Client: How does a binder grip a site where exposed methionine and leucine lie among serines, histidines and a glutamate? The target is an Ig-like domain-containing protein from an unclassified Aquabacterium.

Target sequence: MSDILFWHNSEVLHVIPPDEDNQAARITFSAAAVERAGMPGFLKPVELVLVQARLTGPVSSCMGSISEGSCRVGSGMVRQLTLPWVSDGAVQLTLQFHNGSTLLIEAASAHCVPGPDTRFIESYAC

Starting minibinder: PSREERRVRRLFRRVLRRQERKIQSYYDVFLSRHGISDESARRRFISLIRDFLDRFYSFYRRIKKKYGGDIDLEEYVDEFREYADRIIDDLR

Folding the sequences together gives this model.
Amino acid sequence: MSDILFWHNSEVLHVIPPDEDNQAARITFSAAAVERAGMPGFLKPVELVLVQARLTGPVSSCMGSISEGSCRVGSGMVRQLTLPWVSDGAVQLTLQFHNGSTLLIEAASAHCVPGPDTRFIESYAC
Amino acid sequence: PSREERRVRRLFRRVLRRQERKIQSYYDVFLSRHGISDESARRRFISLIRDFLDRFYSFYRRIKKKYGGDIDLEEYVDEFREYADRIIDDLR
Repeated sequence: MSDILFWHNSEVLHVIPPDEDNQAARITFSAAAVERAGMPGFLKPVELVLVQARLTGPVSSCMGSISEGSCRVGSGMVRQLTLPWVSDGAVQLTLQFHNGSTLLIEAASAHCVPGPDTRFIESYAC
Repeated sequence: PSREERRVRRLFRRVLRRQERKIQSYYDVFLSRHGISDESARRRFISLIRDFLDRFYSFYRRIKKKYGGDIDLEEYVDEFREYADRIIDDLR
């Protein structure tokens, strides 16, 4: 069974920037908007990891619902993620949040792999 | 109260508690990252809380429409609004 993650209406708890010991940024979703076998819902918890990342924007204010997202991998656009997901190349991710924040992330690669404690919740329960 | 009415009330209460825990988690993260005087961050966070309020109220309206107006859920809506208002007031 595969889940398809959409940027729109996914909820981000926080963005963890890279530091001197860890070159990965992490987007922690409080609820990732997904479709599972045609059923809309949310996955929680789930994390998008961006390797060797450079972030532009008000990172500490990048939280809450995403109003629009675009992701480029190499020369191609990726409009949704089939989970588990691993990028086939360098990533440029742009996220606009309902609170007015805009975040740009440029990374050498990215992946989004649900963990053993990730749960699917139907949309009316979010 | 009917079996279905009790089930709907439990669902609504569960969603309420989940939304409160969600807002608290966001608030804890906000407080860990922002100084007292960051007005722009405060405004953005208040906007986030209001967005969650609007979505919860929409959920409430859908439940009332589906099961008619006889199920009394007003206590829970008032509880959530009061909770959100306290956080907003602390930030102003």

Consultant: It has to cover greasy side chains while giving polar groups partners to replace water. Every effect on binding here comes from calculation rather than experiment, as does every structure. Each mutant is compared with the parent, the best design so far.

Client: What about arginine in place of Leu11 on helix 1, with leucine in place of Phe59 on helix 2?

Consultant: Computed binding is about level. Both original residues lie against target Tyr124. Leu59 keeps that contact while Arg11 lets go, so the contribution from position 11 seems dispensable.

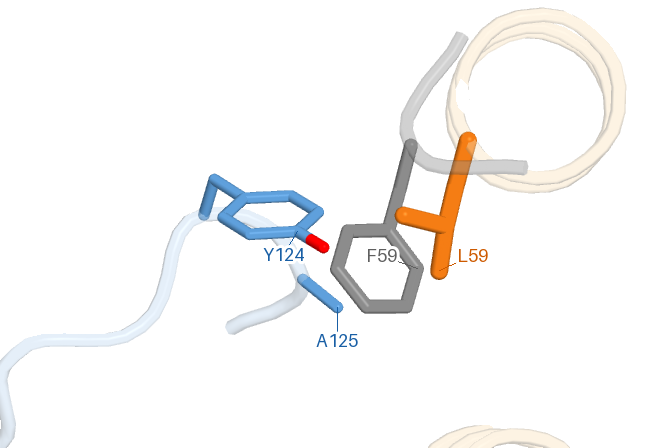
Leucine in place of Phe59 near Tyr124 and Ala125, with the old side chain gray, the new orange and target residues blue. Throughout, dashed lines are the polar contacts of just the one model drawn; the discussion ignores those that don't recur across predictions.

Client: Histidine in place of Ser25, with glutamine in place of Leu48?

Consultant: Predicted affinity is lower, and the binding geometry is uncertain. Ser25 grazes target Leu13, while Leu48 covers target Met63 and Gly64. A polar amide may suit that patch poorly, but either edit could be responsible.

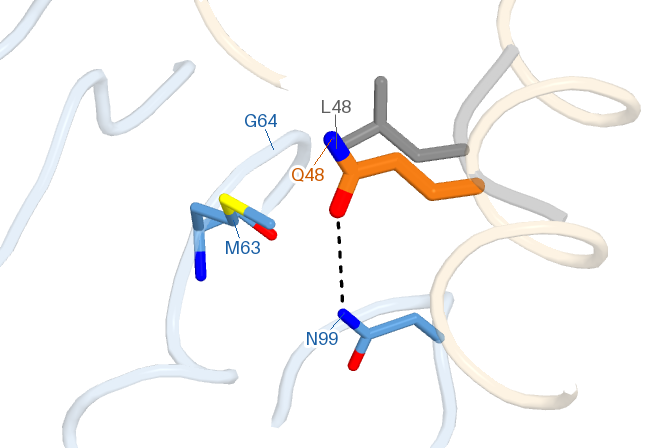
Glutamine in place of Leu48 near target Met63, Gly64 and Asn99.

Client: Valine in place of Ala84, on helix 3?

Consultant: Predicted affinity hardly moves. Neither residue makes lasting contact with the target.

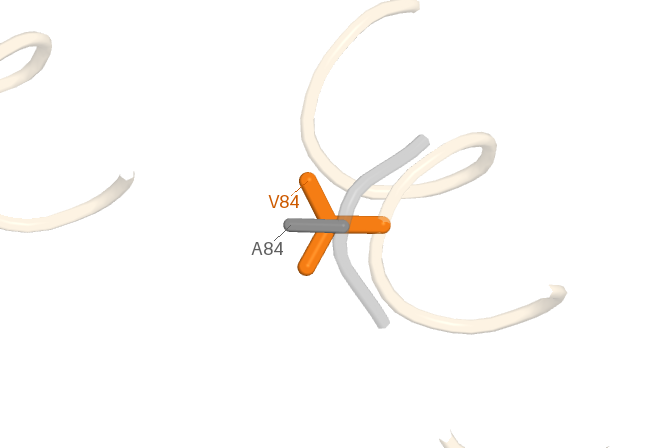
Valine in place of Ala84, with no target residue nearby.

Client: Leucine in place of Phe52, on helix 2?

Consultant: Computed binding holds steady. The ring's faint contacts with target Glu11 and Ser65 vanish. Binder Tyr26 also releases target Val12, while binder Asp51 meets target His98, perhaps compensating.

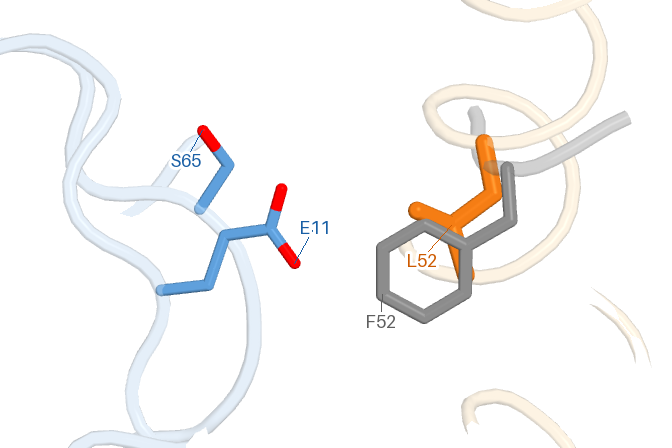
Leucine in place of Phe52 near target Glu11 and Ser65.

Client: Isoleucine in place of Tyr26, on helix 1?

Consultant: This mutant is a poorer predicted binder, with no reliable placement. The tyrosine nestles among target Val12, Leu13, Ser30, Met63 and Gly64, hydrogen bonding to Ser30 and the Val12 backbone. Isoleucine's side chain can form neither bond.

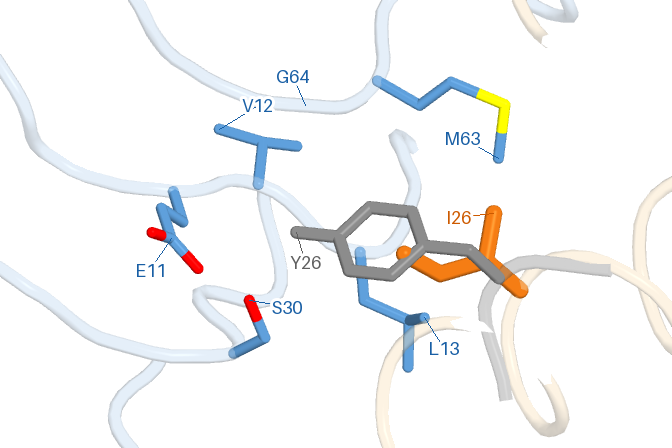
Isoleucine in place of Tyr26, overlaid on the parent's pose, near target Val12, Ser30 and Met63.

Client: And arginine in place of Tyr26?

Consultant: Computed binding goes down, leaving the new contacts uncertain. Arginine can donate hydrogen bonds, but its charged, flexible chain probably substitutes badly for a flat ring.

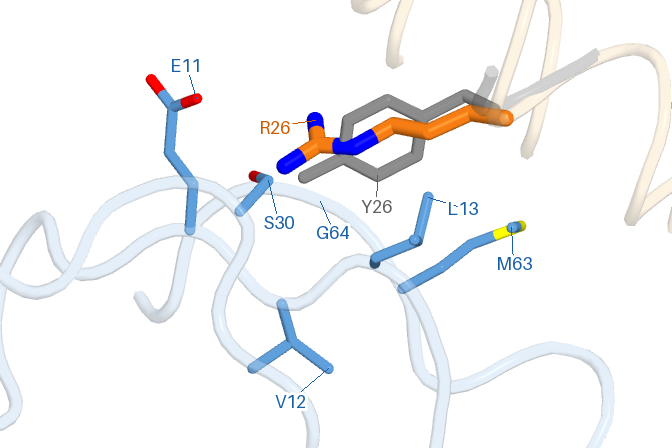
Arginine in place of Tyr26, overlaid on the parent's pose, near target Glu11, Val12 and Ser30.

Client: Leucine in place of Tyr26?

Consultant: It is less likely to bind, by the model, and finds no convincing position. Greasiness alone appears insufficient where tyrosine supplies both ring and hydroxyl.

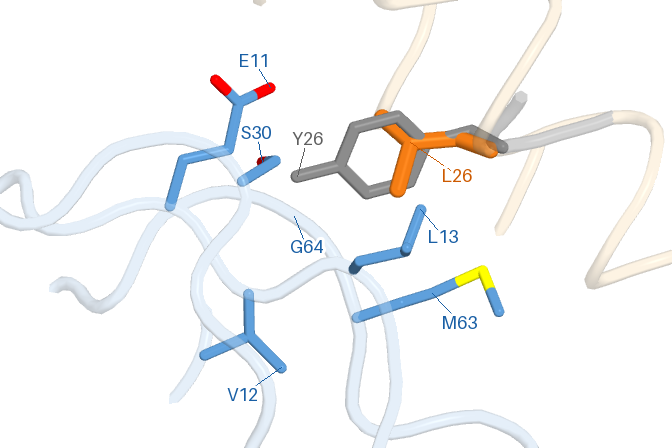
Leucine in place of Tyr26 near target Leu13, Ser30 and Met63.

Client: Histidine in place of Arg33, late in helix 1?

Consultant: Computed binding goes up, making this the parent. Arginine hydrogen bonds to target His14 and the Val15 backbone, whereas histidine simply keeps a contact with target Ser60. Those losses don't explain the gain.

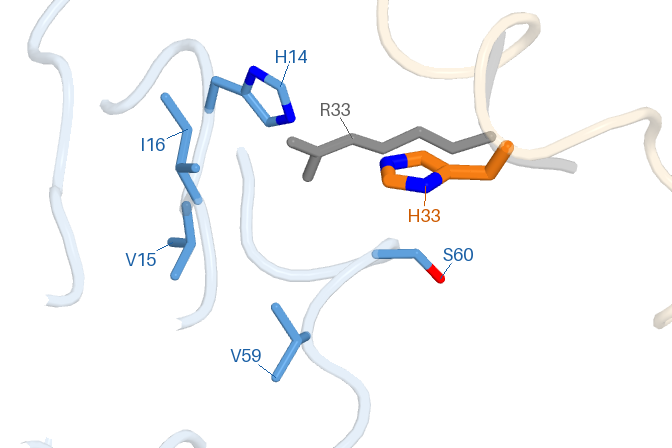
Histidine in place of Arg33 near target His14, Val15 and Ser60.

Client: Tyrosine in place of Leu11, with isoleucine in place of Tyr26?

Consultant: Predicted affinity is far lower, with no dependable arrangement. Leu11 only brushes target Tyr124. Losing Tyr26's ring and hydrogen bonds is the likelier cause, since that edit also hurts alone.

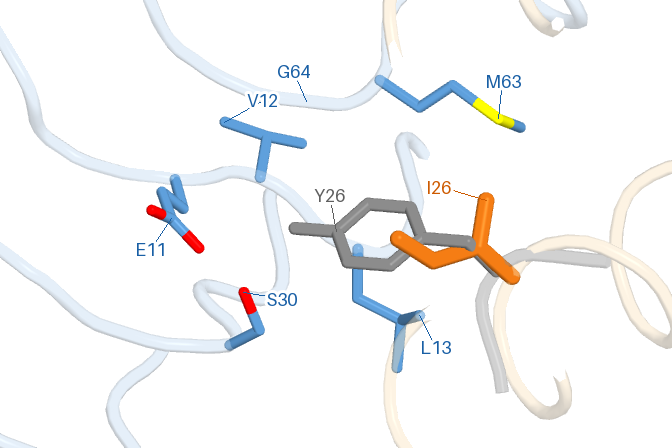
Isoleucine in place of Tyr26, overlaid on the parent's pose, near target Val12, Leu13 and Gly64.

Client: Glutamine in place of Lys22, on helix 1?

Consultant: This is expected to be a much weaker binder, and its placement is unclear. Lysine forms a salt bridge with target Glu11. Neutral glutamine cannot, which suggests the charge matters.

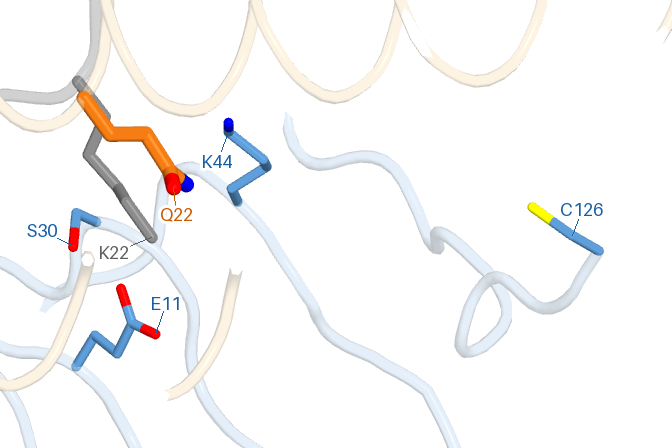
Glutamine in place of Lys22 near target Glu11 and Ser30.

Client: Isoleucine in place of Leu11, with methionine in place of Phe45?

Consultant: Predicted affinity is similar. Position 11 still skims target Tyr124, and methionine takes over the ring's contact with target Met63, so aromaticity seems optional at 45.

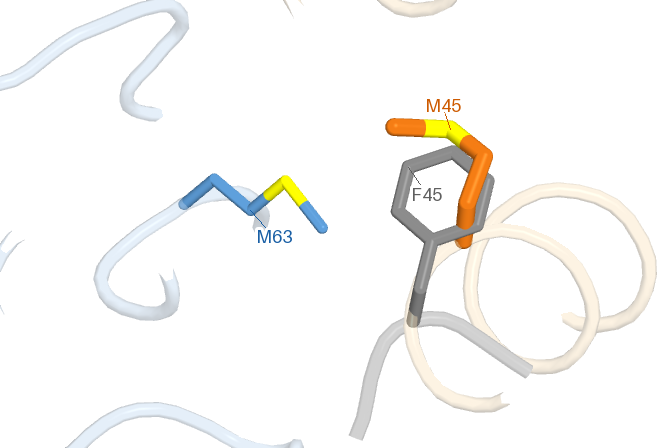
Methionine in place of Phe45 near target Met63.

Client: Alanine in place of Ser47, on helix 2?

Consultant: It is a better predicted binder and becomes the parent. Both residues touch target Asn99. Binder Asp51 and Arg55 now reach target His98, and binder Phe52 meets target Glu11, though Arg55 loses its salt bridge there. Alanine favors helices and may steady this one.

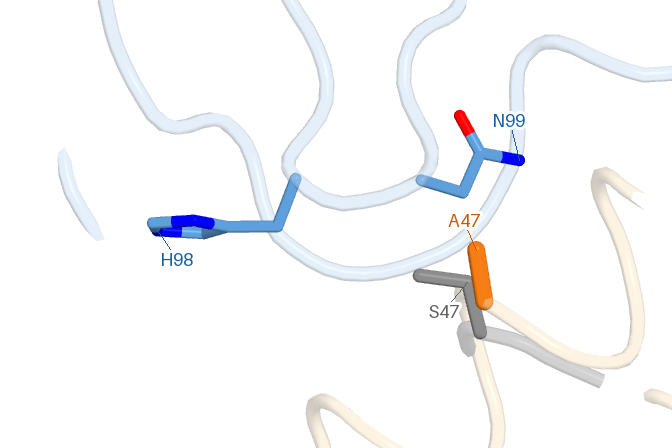
Alanine in place of Ser47 near target His98 and Asn99.

Client: Serine in place of Leu48, with leucine in place of Phe59?

Consultant: Computed binding goes down. Serine trades cover of target Met63 and Gly64 for a hydrogen bond to target Asn99, and position 59 leaves target Ala125. Leu59 appears tolerated in an earlier pairing, so lost nonpolar packing at 48 is the main suspect.

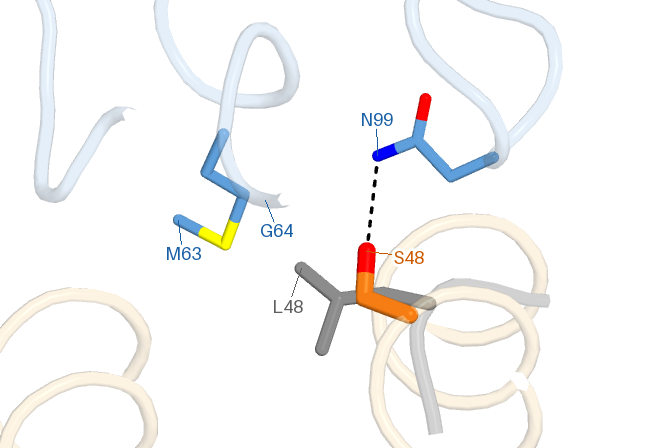
Serine in place of Leu48 near target Met63, Gly64 and Asn99.

Client: Leucine in place of Arg44, with glutamine in place of Ile63, both on helix 2?

Consultant: Predicted affinity is higher, and both edits carry forward. Arginine touches target Pro58 and Ser61 and hydrogen bonds to Ser101. Leucine settles against target Ser61, Asn99, Gly100 and Ser101, with a backbone hydrogen bond to Asn99. That fit may explain the gain, though binder position 63, off the interface throughout, could contribute.

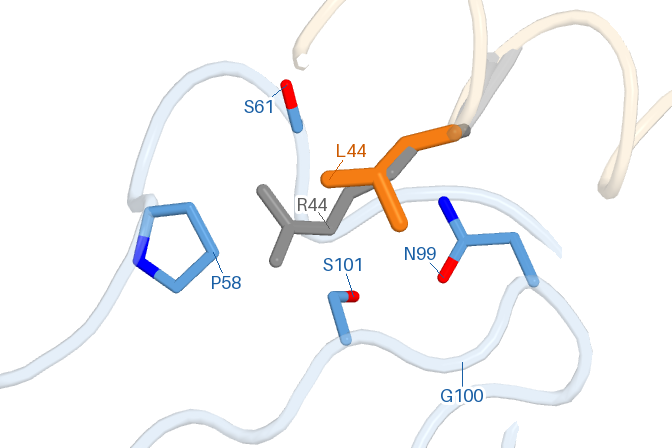
Leucine in place of Arg44 near target Ser61, Asn99 and Ser101.

Client: Lysine in place of Arg62, on helix 2?

Consultant: Computed binding is essentially unchanged. Lysine keeps the charge but drops a seemingly expendable contact with target Ala125.

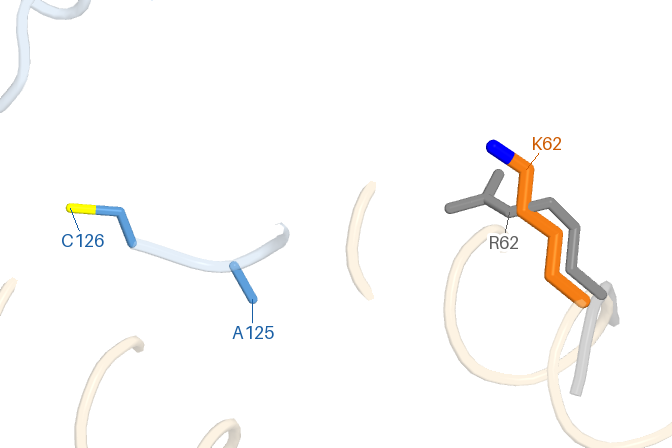
Lysine in place of Arg62 near target Ala125 and Cys126.

Client: Serine in place of His34, with valine in place of Leu48?

Consultant: The mutant is expected to be a stronger binder and takes over as parent. Serine preserves the hydrogen bond to target Ser60, while valine still covers target Met63 and Gly64 and adds Asn99. Binder Tyr26 regains its bond to the target's Val12 backbone. Smaller side chains may seat the helices better, but neither edit is isolated.

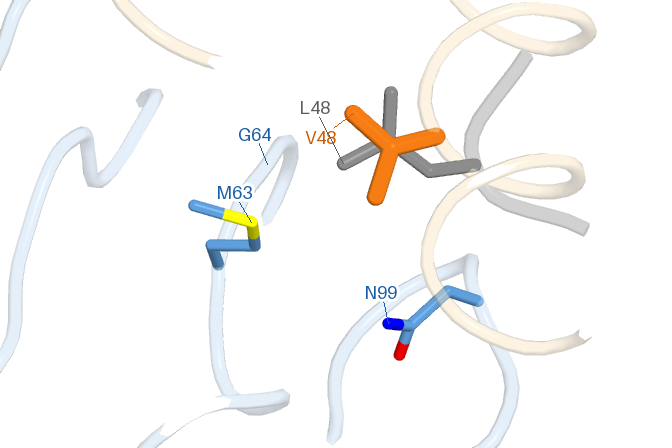
Valine in place of Leu48 near target Met63, Gly64 and Asn99.

Client: Aspartate in place of Glu74, on helix 3?

Consultant: Computed binding goes down sharply. Neither acid holds the target, yet the binder shifts, and its Val15 and Arg18 leave target Ala125 and Cys126. The contacts don't reveal why a shorter side chain does this.

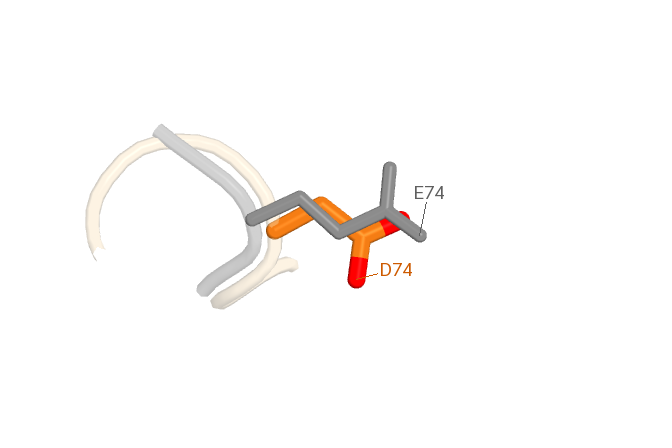
Aspartate in place of Glu74, with the parent overlaid on the new pose and no target residue nearby.

Client: Methionine in place of Phe12, with alanine in place of Tyr57?

Consultant: By the model, this mutant is far less likely to bind, and no trustworthy complex emerges. Neither original ring engages the target, so one or both may support the binder's fold.

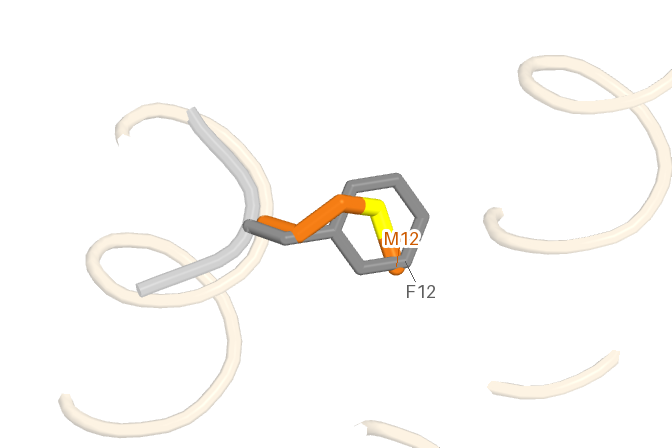
Methionine in place of Phe12, overlaid on the parent's pose, with no target residue nearby.

Client: On this parent, what about arginine in place of Leu11 with leucine in place of Phe59?

Consultant: Predicted affinity stays about the same. Arg11 just reaches target Tyr124, and Leu59 keeps that same partner while losing target Ala125. A smaller nonpolar residue seems adequate there.

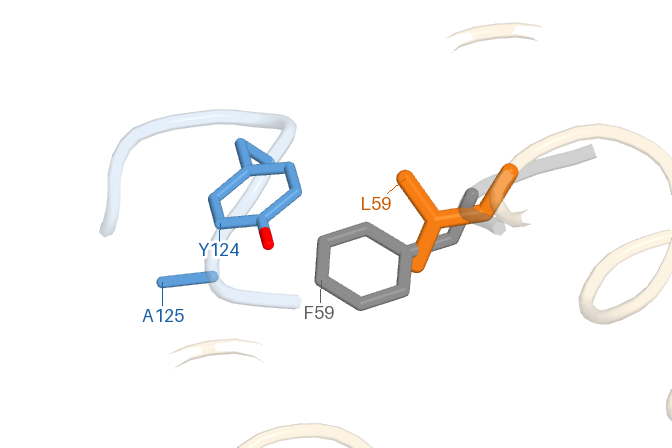
Leucine in place of Phe59 near target Tyr124 and Ala125.

Client: Which design is best overall?

Consultant: The one carrying His33, Ser34, Leu44, Ala47, Val48 and Gln63, a far better predicted binder than the start.

Its sequence: PSREERRVRRLFRRVLRRQERKIQSYYDVFLSHSGISDESARRLFIAVIRDFLDRFYSFYRRQKKKYGGDIDLEEYVDEFREYADRIIDDLR

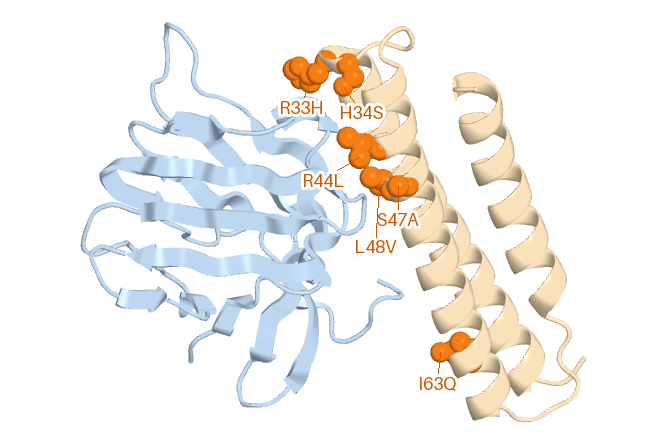
The final complex, with the target pale blue, the binder pale orange and changed side chains as orange spheres.

Client: So what does this target want?

Consultant: On helix 1, the predictions favor tyrosine at 26, packing and hydrogen bonding around target Val12, Leu13 and Ser30, and positively charged Lys22 opposite target Glu11. Further along, they favor binder His33 and Ser34 as compact polar partners for target His14 and Ser60.

On helix 2, they favor nonpolar side chains at 45 and 48 over target Met63, with Leu44 and Ala47 beside target Asn99. The evidence at 34, 44, 45 and 48 comes only from paired edits. Binder positions 11, 52, 59 and 62 appear more forgiving.

The predictions argue against replacing Tyr26, neutralizing Lys22 and, probably, making 48 polar. They also discourage shortening Glu74 or removing the Phe12 and Tyr57 rings together, even though those binder residues lie outside the interface.